# A minibinder against a phage gp6-like head-tail connector protein

The target is a phage gp6-like head-tail connector protein from Hyphomicrobiales: MIVISLADMRAHLGLTDDFGADDDVLIVNKVAAATAHVEAAAGLSFDDFETVDAVPADLKEAIRMLAAHLYENREASIVGVSASAIPFGFDDLVRPHRAEWF

The starting design is a 77-residue minibinder: SKKFKELAKENEKLIEENKELIKKSQSLKSAVIAYKIVKEEEGSPNAEEQLEEVLEVFKERLEREKKKDAEEKKHHN

Predicted structure:
Amino acid sequence: MIVISLADMRAHLGLTDDFGADDDVLIVNKVAAATAHVEAAAGLSFDDFETVDAVPADLKEAIRMLAAHLYENREASIVGVSASAIPFGFDDLVRPHRAEWF
Amino acid sequence: SKKFKELAKENEKLIEENKELIKKSQSLKSAVIAYKIVKEEEGSPNAEEQLEEVLEVFKERLEREKKKDAEEKKHHN
């Protein structure tokens, strides 16, 4: 299942069809890294949802927000990302969906 | 006892192996997600080129992780 498509992410970044596909591989890799990061932070797998519409909207926004950050800061890596490298408000979007442990 | 020490040492080894598996798992998940995104663009004129570039980034990431593992093993020895 695709949570954030390339077309969705291009729209989020403000990239229209008038721009070439020069950054599409970079965008795909940043979205993929952001998606994997959100899964780890929330303690869930998006494949457990039946449809993309079942995925909470704030988790989708968290993916877009982090992917945009990584795209704008191409030197940033998801490996070793510190709290200072994470966009403001990201934790607020993910925290309500963390799996609770007993 | 001797058995307690052996179990504790084995537990420490498994904890370290799990940390390495988690790191590798996250890298593989990212590559699988990137592949799925490119496949959703099936029919795009650039889909095959996009797939090849995604796989190349993944290969480079794996080679960097292999060098890091070899350096740690060399330093450990």

The site on the target is mostly helical. It runs from an acidic stretch around Asp22 and Asp24, past Val25, Val28 and Asn29, to the small side chains of Ala32, Ala33 and Ala36, with Ile2, Leu6, Phe19 and Asp47 alongside. Every structure and binding outcome here comes from computational prediction rather than measurement. Each variant is built on the best design so far, called the reference.

## Glu41→Thr

With Glu41→Thr, the design is predicted to be a far stronger binder than the start. The starting design has no reliable placement on the target, whereas this variant docks with Thr41, on its second helix, just grazing the target's Leu6. So light a contact hardly explains the gain, which may owe more to removing a charge beside a hydrophobic residue. This variant becomes the reference.

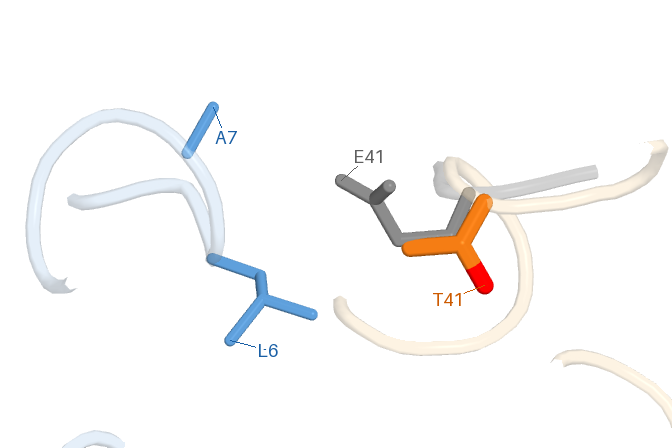
Glu41→Thr beside the target's Leu6 and Ala7, with the old side chain gray, the new one orange and target residues blue. The close-ups each come from a single predicted structure, whose polar contacts are dashed; the description keeps to bonds found in a majority of the models.

## Gln50→Met

Carrying Gln50→Met, the modelled complex appears more stable than the reference. On the binder's third helix, Gln50 rests against the target's Val25; methionine keeps that contact and reaches Leu6 and Asp24 too. A flexible, nonpolar chain probably suits the space between leucine and valine better than an amide does. Met50 is carried forward.

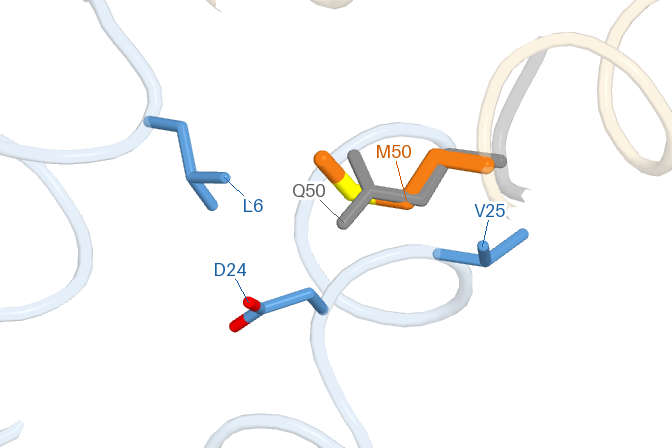
Gln50→Met with the target's Leu6, Asp24 and Val25.

## Ile33→Val, Glu40→Thr and Asn46→Tyr

With Ile33→Val, Glu40→Thr and Asn46→Tyr, predicted binding drops sharply. In the reference, Ile33 lies against the target's Ala32, Thr35 and Ala36, Glu40 against its Ile2, and Asn46 against its Ala21. The variant cannot be placed reliably. Shorter side chains may lose packing and the tyrosine may crowd its neighbours, but these effects cannot be separated.

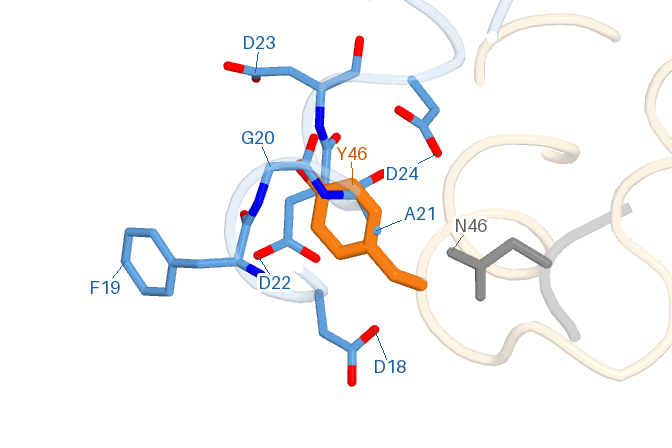
Asn46→Tyr, overlaid on the reference pose, near target residues Asp18 to Asp24.

## Ser27→Thr, Met50→Ile and Glu53→Leu

If you make Ser27→Thr, Met50→Ile and Glu53→Leu, computed binding goes down. Binder position 27 has no lasting contact either way. Ile50 keeps the target's Val25 but loses Leu6 and Asp24, and Leu53 only brushes the Val25 that glutamate packed against. The shorter reach at position 50 is a plausible cause, though it is not isolated.

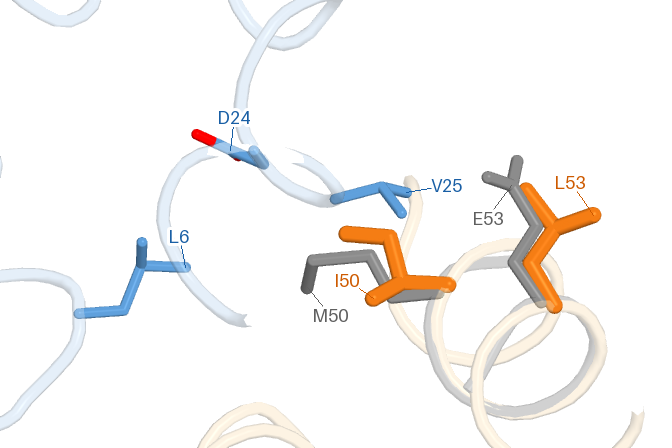
Met50→Ile and Glu53→Leu with the target's Leu6, Asp24 and Val25.

## Ile33→His, Met50→Asn and Glu53→Trp

The variant with Ile33→His, Met50→Asn and Glu53→Trp is predicted to be a far weaker binder. No convincing complex forms. Polar groups replace Ile33, which covered the target's Ala32, Thr35 and Ala36, and Met50, which spanned its Leu6 and Val25, while a bulky ring arrives beside Val25. Any of these could contribute.

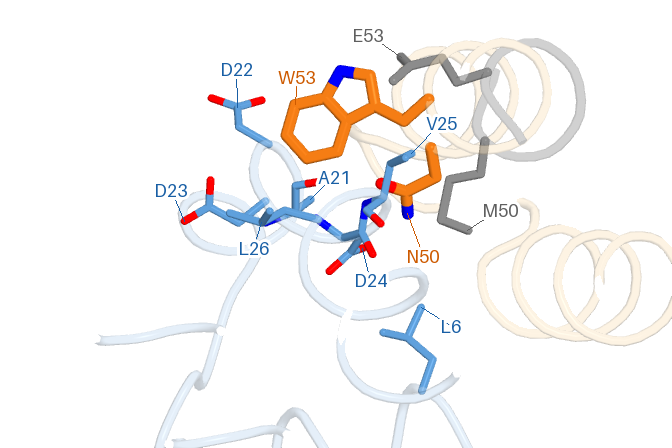
Glu53→Trp and Met50→Asn, overlaid on the reference pose, near the target's Leu6 and Ala21 to Leu26.

## Ser30→Leu

Carrying Ser30→Leu, the modelled complex appears less stable. The binder's Ser30 hydrogen-bonds to the backbone of the target's Ala33. Leucine trades that for packing on the same residue, and the binder's Gln26 loses its hydrogen bond to the target's Ala36 backbone. The larger side chain probably holds the helices apart.

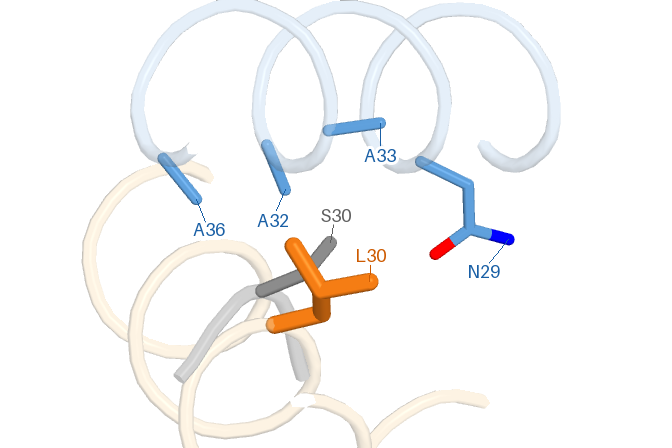
Ser30→Leu facing the target's Asn29, Ala32, Ala33 and Ala36.

## Glu53→Ile

With Glu53→Ile, predicted binding stays about level. Both side chains lean on the target's Val25, so the added hydrophobicity finds no new partner. The reference keeps Glu53.

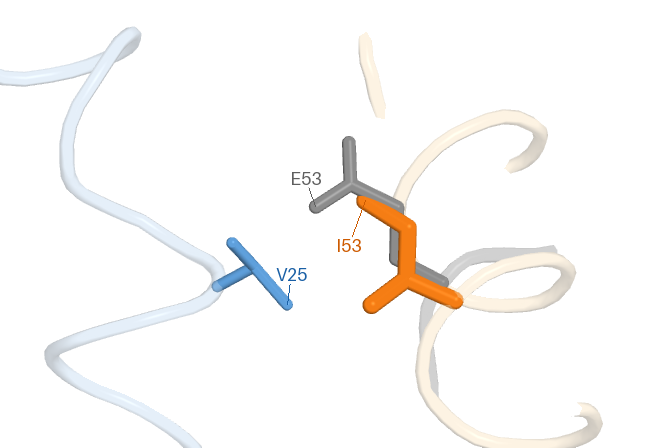
Glu53→Ile beside the target's Val25.

## Gln26→Trp, Ser30→Val and Lys36→Val

If you make Gln26→Trp, Ser30→Val and Lys36→Val, expected binding falls steeply. In the reference, Gln26 and Ser30 hydrogen-bond to the target's backbone at Ala36 and Ala33, and Lys36 forms a salt bridge with its Asp47. The variant replaces all these polar groups and has no dependable pose, leaving each edit's share unknown.

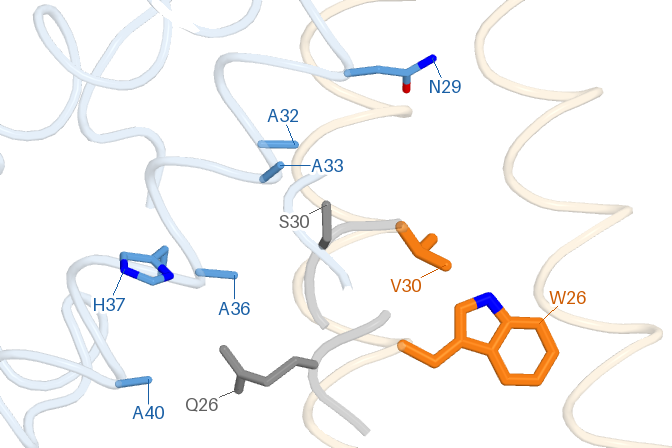
Gln26→Trp and Ser30→Val, overlaid on the reference pose, around the target's Ala33, Ala36 and His37.

## Glu53→Arg

The Glu53→Arg variant is predicted to bind about as well as the reference. Arginine preserves the packing against the target's Val25 and adds a salt bridge to its Asp22. The charges are complementary, but the pairing may only repay the cost of shedding water and ordering a long side chain. The edit is not kept.

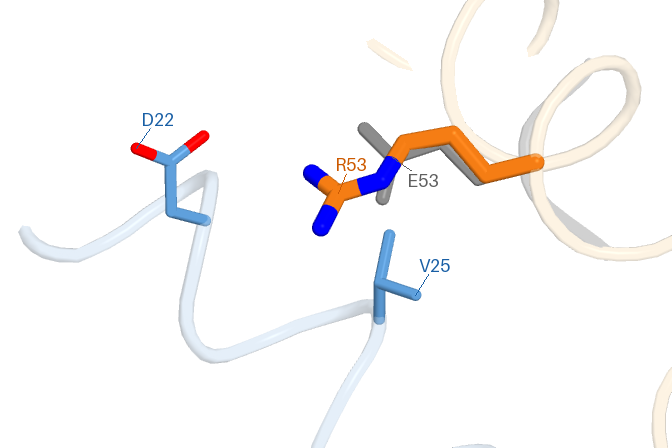
Glu53→Arg with the target's Asp22 and Val25.

## Ser30→Asp, Ala34→Ile and Glu40→Asp

Carrying Ser30→Asp, Ala34→Ile and Glu40→Asp, the computed complex appears far less stable. The binder has no clear placement, so only the old contacts guide us. Asp30 would face the target's Ala33 backbone unable to donate serine's hydrogen bond, Ile34 would add bulk near its Val28, Asn29 and Ala32, and Asp40 would have less reach toward its Ile2. This variant cannot distinguish among them.

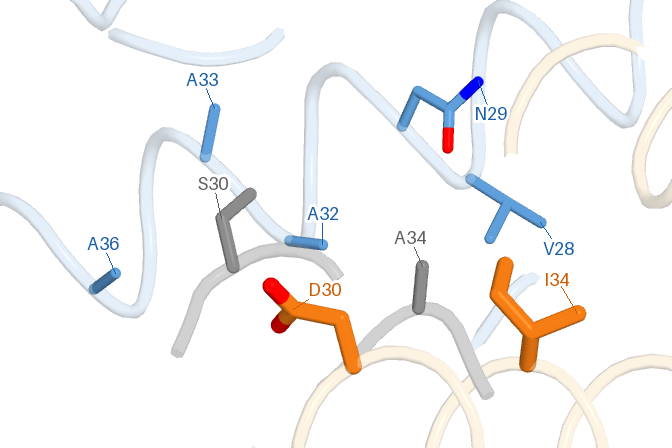
Ser30→Asp and Ala34→Ile, overlaid on the reference pose, near the target's Val28, Asn29, Ala32, Ala33 and Ala36.

## Glu49→Lys, Glu53→Ile and Val57→Gln

With Glu49→Lys, Glu53→Ile and Val57→Gln, predicted binding goes up. Neither Glu49 nor Val57 holds a steady contact, but Lys49 lies against the target's Ala21 and Gln57 hydrogen-bonds to its Asn29. Ile53 now meets the target's Ala21 and Asp22 as well as Val25. Other third-helix residues join in: Asn46 gains a hydrogen bond to the target's Phe19 backbone, Met50 reaches its Ala21, and Val54 meets its Val25.

Removing glutamates near an acidic stretch plausibly lets this helix settle closer. Glu53→Ile was neutral alone, so the gain seems to need at least one of its companions. All three edits enter the reference.

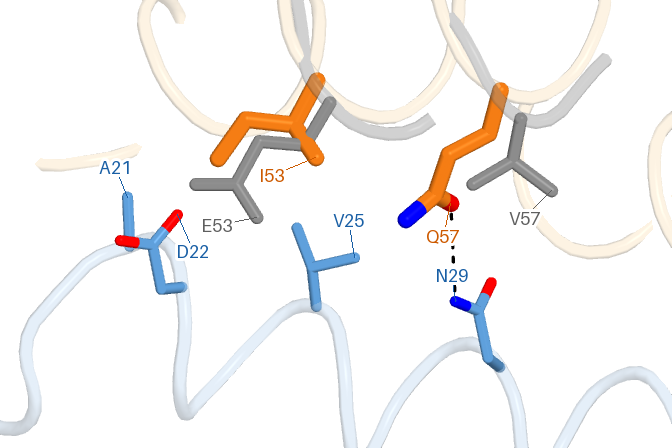
Glu53→Ile and Val57→Gln with the target's Ala21, Asp22, Val25 and Asn29.

## Ser30→Ala

If you make Ser30→Ala, modelled binding hardly moves. The hydrogen bond to the target's Ala33 disappears, and alanine only skims its Ala32, Ala33 and Ala36. Set beside the leucine result, this suggests that small size matters more here than the hydroxyl. Ser30 stays.

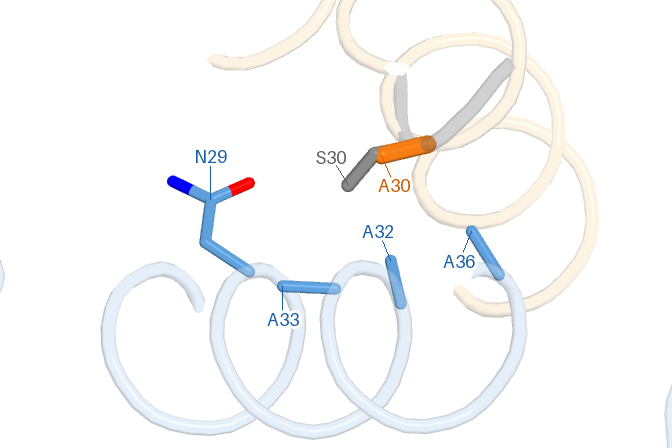
Ser30→Ala facing the target's Asn29, Ala32, Ala33 and Ala36.

## Arg61→His

The Arg61→His variant is predicted to be about as effective a binder as the reference. Arg61 makes only glancing contact with the target's Asn29, and histidine makes none that persists, as fits a position at the rim of the interface. The reference is unchanged.

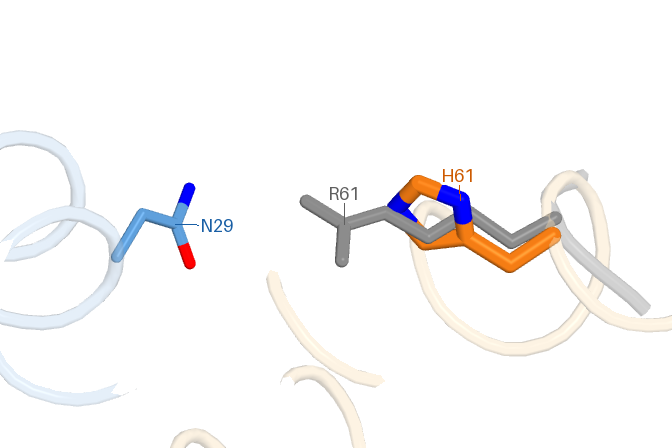
Arg61→His near the target's Asn29.

## Gln26→Met, Lys36→Val and Lys49→Val

Carrying Gln26→Met, Lys36→Val and Lys49→Val, the modelled complex appears much less stable. The original residues supply a hydrogen bond to the target's Ala36 backbone, a salt bridge to its Asp47 and packing on its Ala21; the variant finds no settled pose. Losing two lysines may also weaken attraction to this acidic site, but no single edit can be blamed.

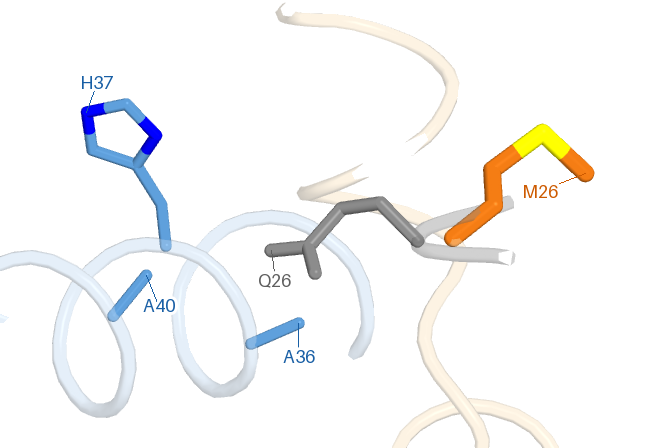
Gln26→Met near the target's Ala36, His37 and Ala40.

## Ala34→Ile

With Ala34→Ile alone, predicted binding falls a long way. The binder's Ala34 sits lightly against the target's Val28, Asn29 and Ala32, and with isoleucine the docking becomes unreliable. A side chain that branches right beside the backbone probably cannot fit where the helices approach so closely.

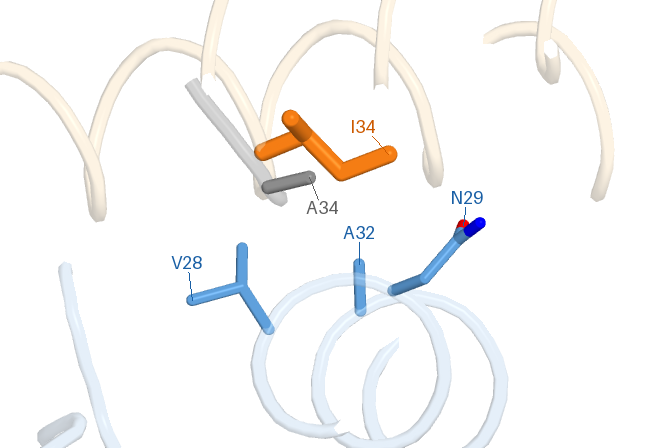
Ala34→Ile with the target's Val28, Asn29 and Ala32.

## Ala34→Met

If you make Ala34→Met, computed binding stays roughly where it is. Methionine turns alanine's light contacts with the target's Val28, Asn29 and Ala32 into full packing, but the binder's Gln57 loses its hydrogen bond to that asparagine, perhaps cancelling the benefit. Since an unbranched chain fits, isoleucine's problem looks like shape more than size. Ala34 is retained.

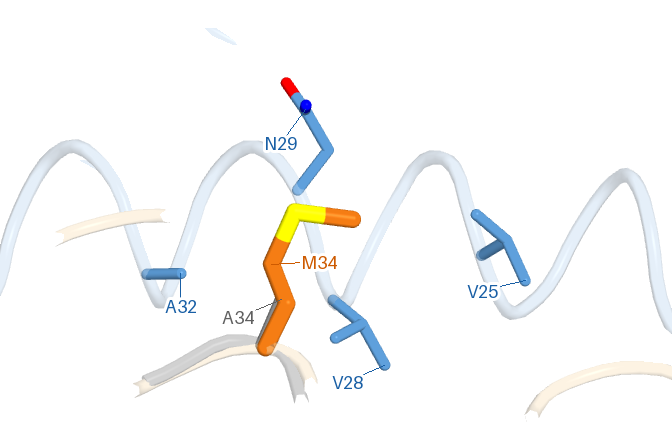
Ala34→Met with the target's Val25, Val28, Asn29 and Ala32.

## Glu40→Leu, Asn46→Ser and Ile53→Tyr

The variant with Glu40→Leu, Asn46→Ser and Ile53→Tyr is expected to be a much weaker binder. In the reference, Glu40 contacts the target's Ile2, Asn46 its Phe19 backbone and Ala21, and Ile53 its Ala21, Asp22 and Val25. Serine may be too short or tyrosine too large, but with combined edits and no trustworthy pose, the cause remains open.

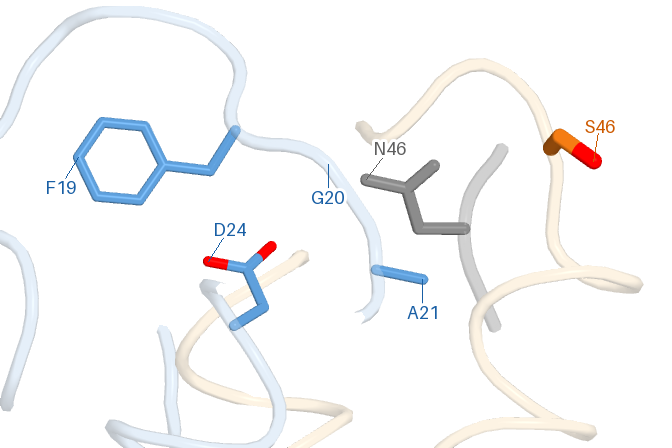
Asn46→Ser, overlaid on the reference pose, near the target's Phe19, Gly20, Ala21 and Asp24.

## Met50→Glu

Carrying Met50→Glu, the predicted complex appears far less stable. Met50 nestles among the target's Leu6, Ala21, Asp24 and Val25, and with glutamate the binder loses its defined placement. The likely penalty is burying a negative charge among nonpolar groups and next to an aspartate.

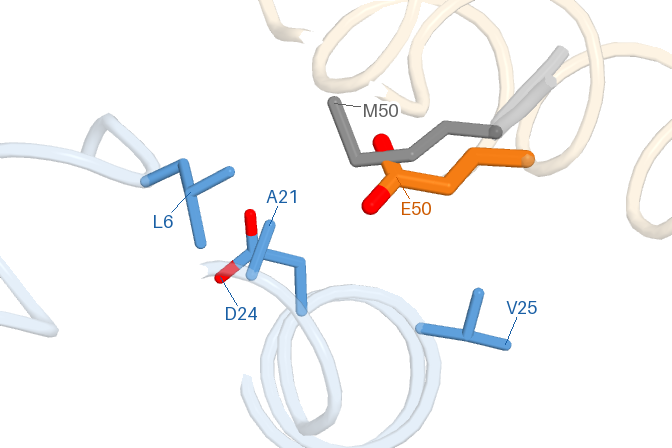
Met50→Glu with the target's Leu6, Ala21, Asp24 and Val25.

## The final design and what the target wants

The best design combines Glu41→Thr, Glu49→Lys, Gln50→Met, Glu53→Ile and Val57→Gln. It is predicted to bind far better than the start, through a confidently modelled interface.

Its sequence is: SKKFKELAKENEKLIEENKELIKKSQSLKSAVIAYKIVKETEGSPNAEKMLEIVLEQFKERLEREKKKDAEEKKHHN

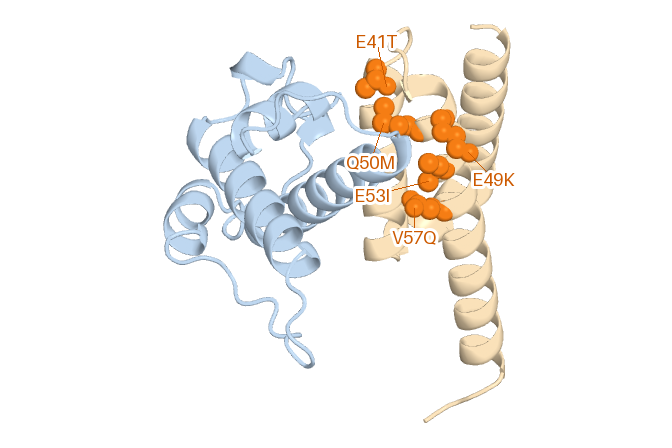
The final complex, with the target pale blue, the binder pale orange and side chains that differ from the start as orange spheres.

The predictions favor a nonpolar core shared between two binder helices. On the second helix, Ile33 covers the target's Ala32, Thr35 and Ala36, and uncharged Thr41 meets its Leu6. Ile37 packs against the target's Ile2, Leu6, Val28, Val31 and Ala32, and Val38 against its Val28, although neither position was varied. On the third helix, long, flexible Met50 spans the target's Leu6 and Val25, with Ile53 and Val54 also on that valine. Position 53 is more permissive, accepting glutamate, isoleucine or arginine about equally in single edits.

Around this core, the favored design has polar side chains: Gln26, Ser30 and Asn46 bond to the target's backbone, Lys36 pairs with its Asp47, Gln57 bonds to its Asn29, and Glu40 and Lys49 rest on its Ile2 and Ala21. Most were changed only in combination, so their individual worth is uncertain. Position 30 does best small, as serine or alanine, and position 34 unbranched, as alanine or methionine. The clearest things the predictions say to avoid are glutamate at binder positions 41 and 50, leucine's bulk at 30 and isoleucine's branching at 34.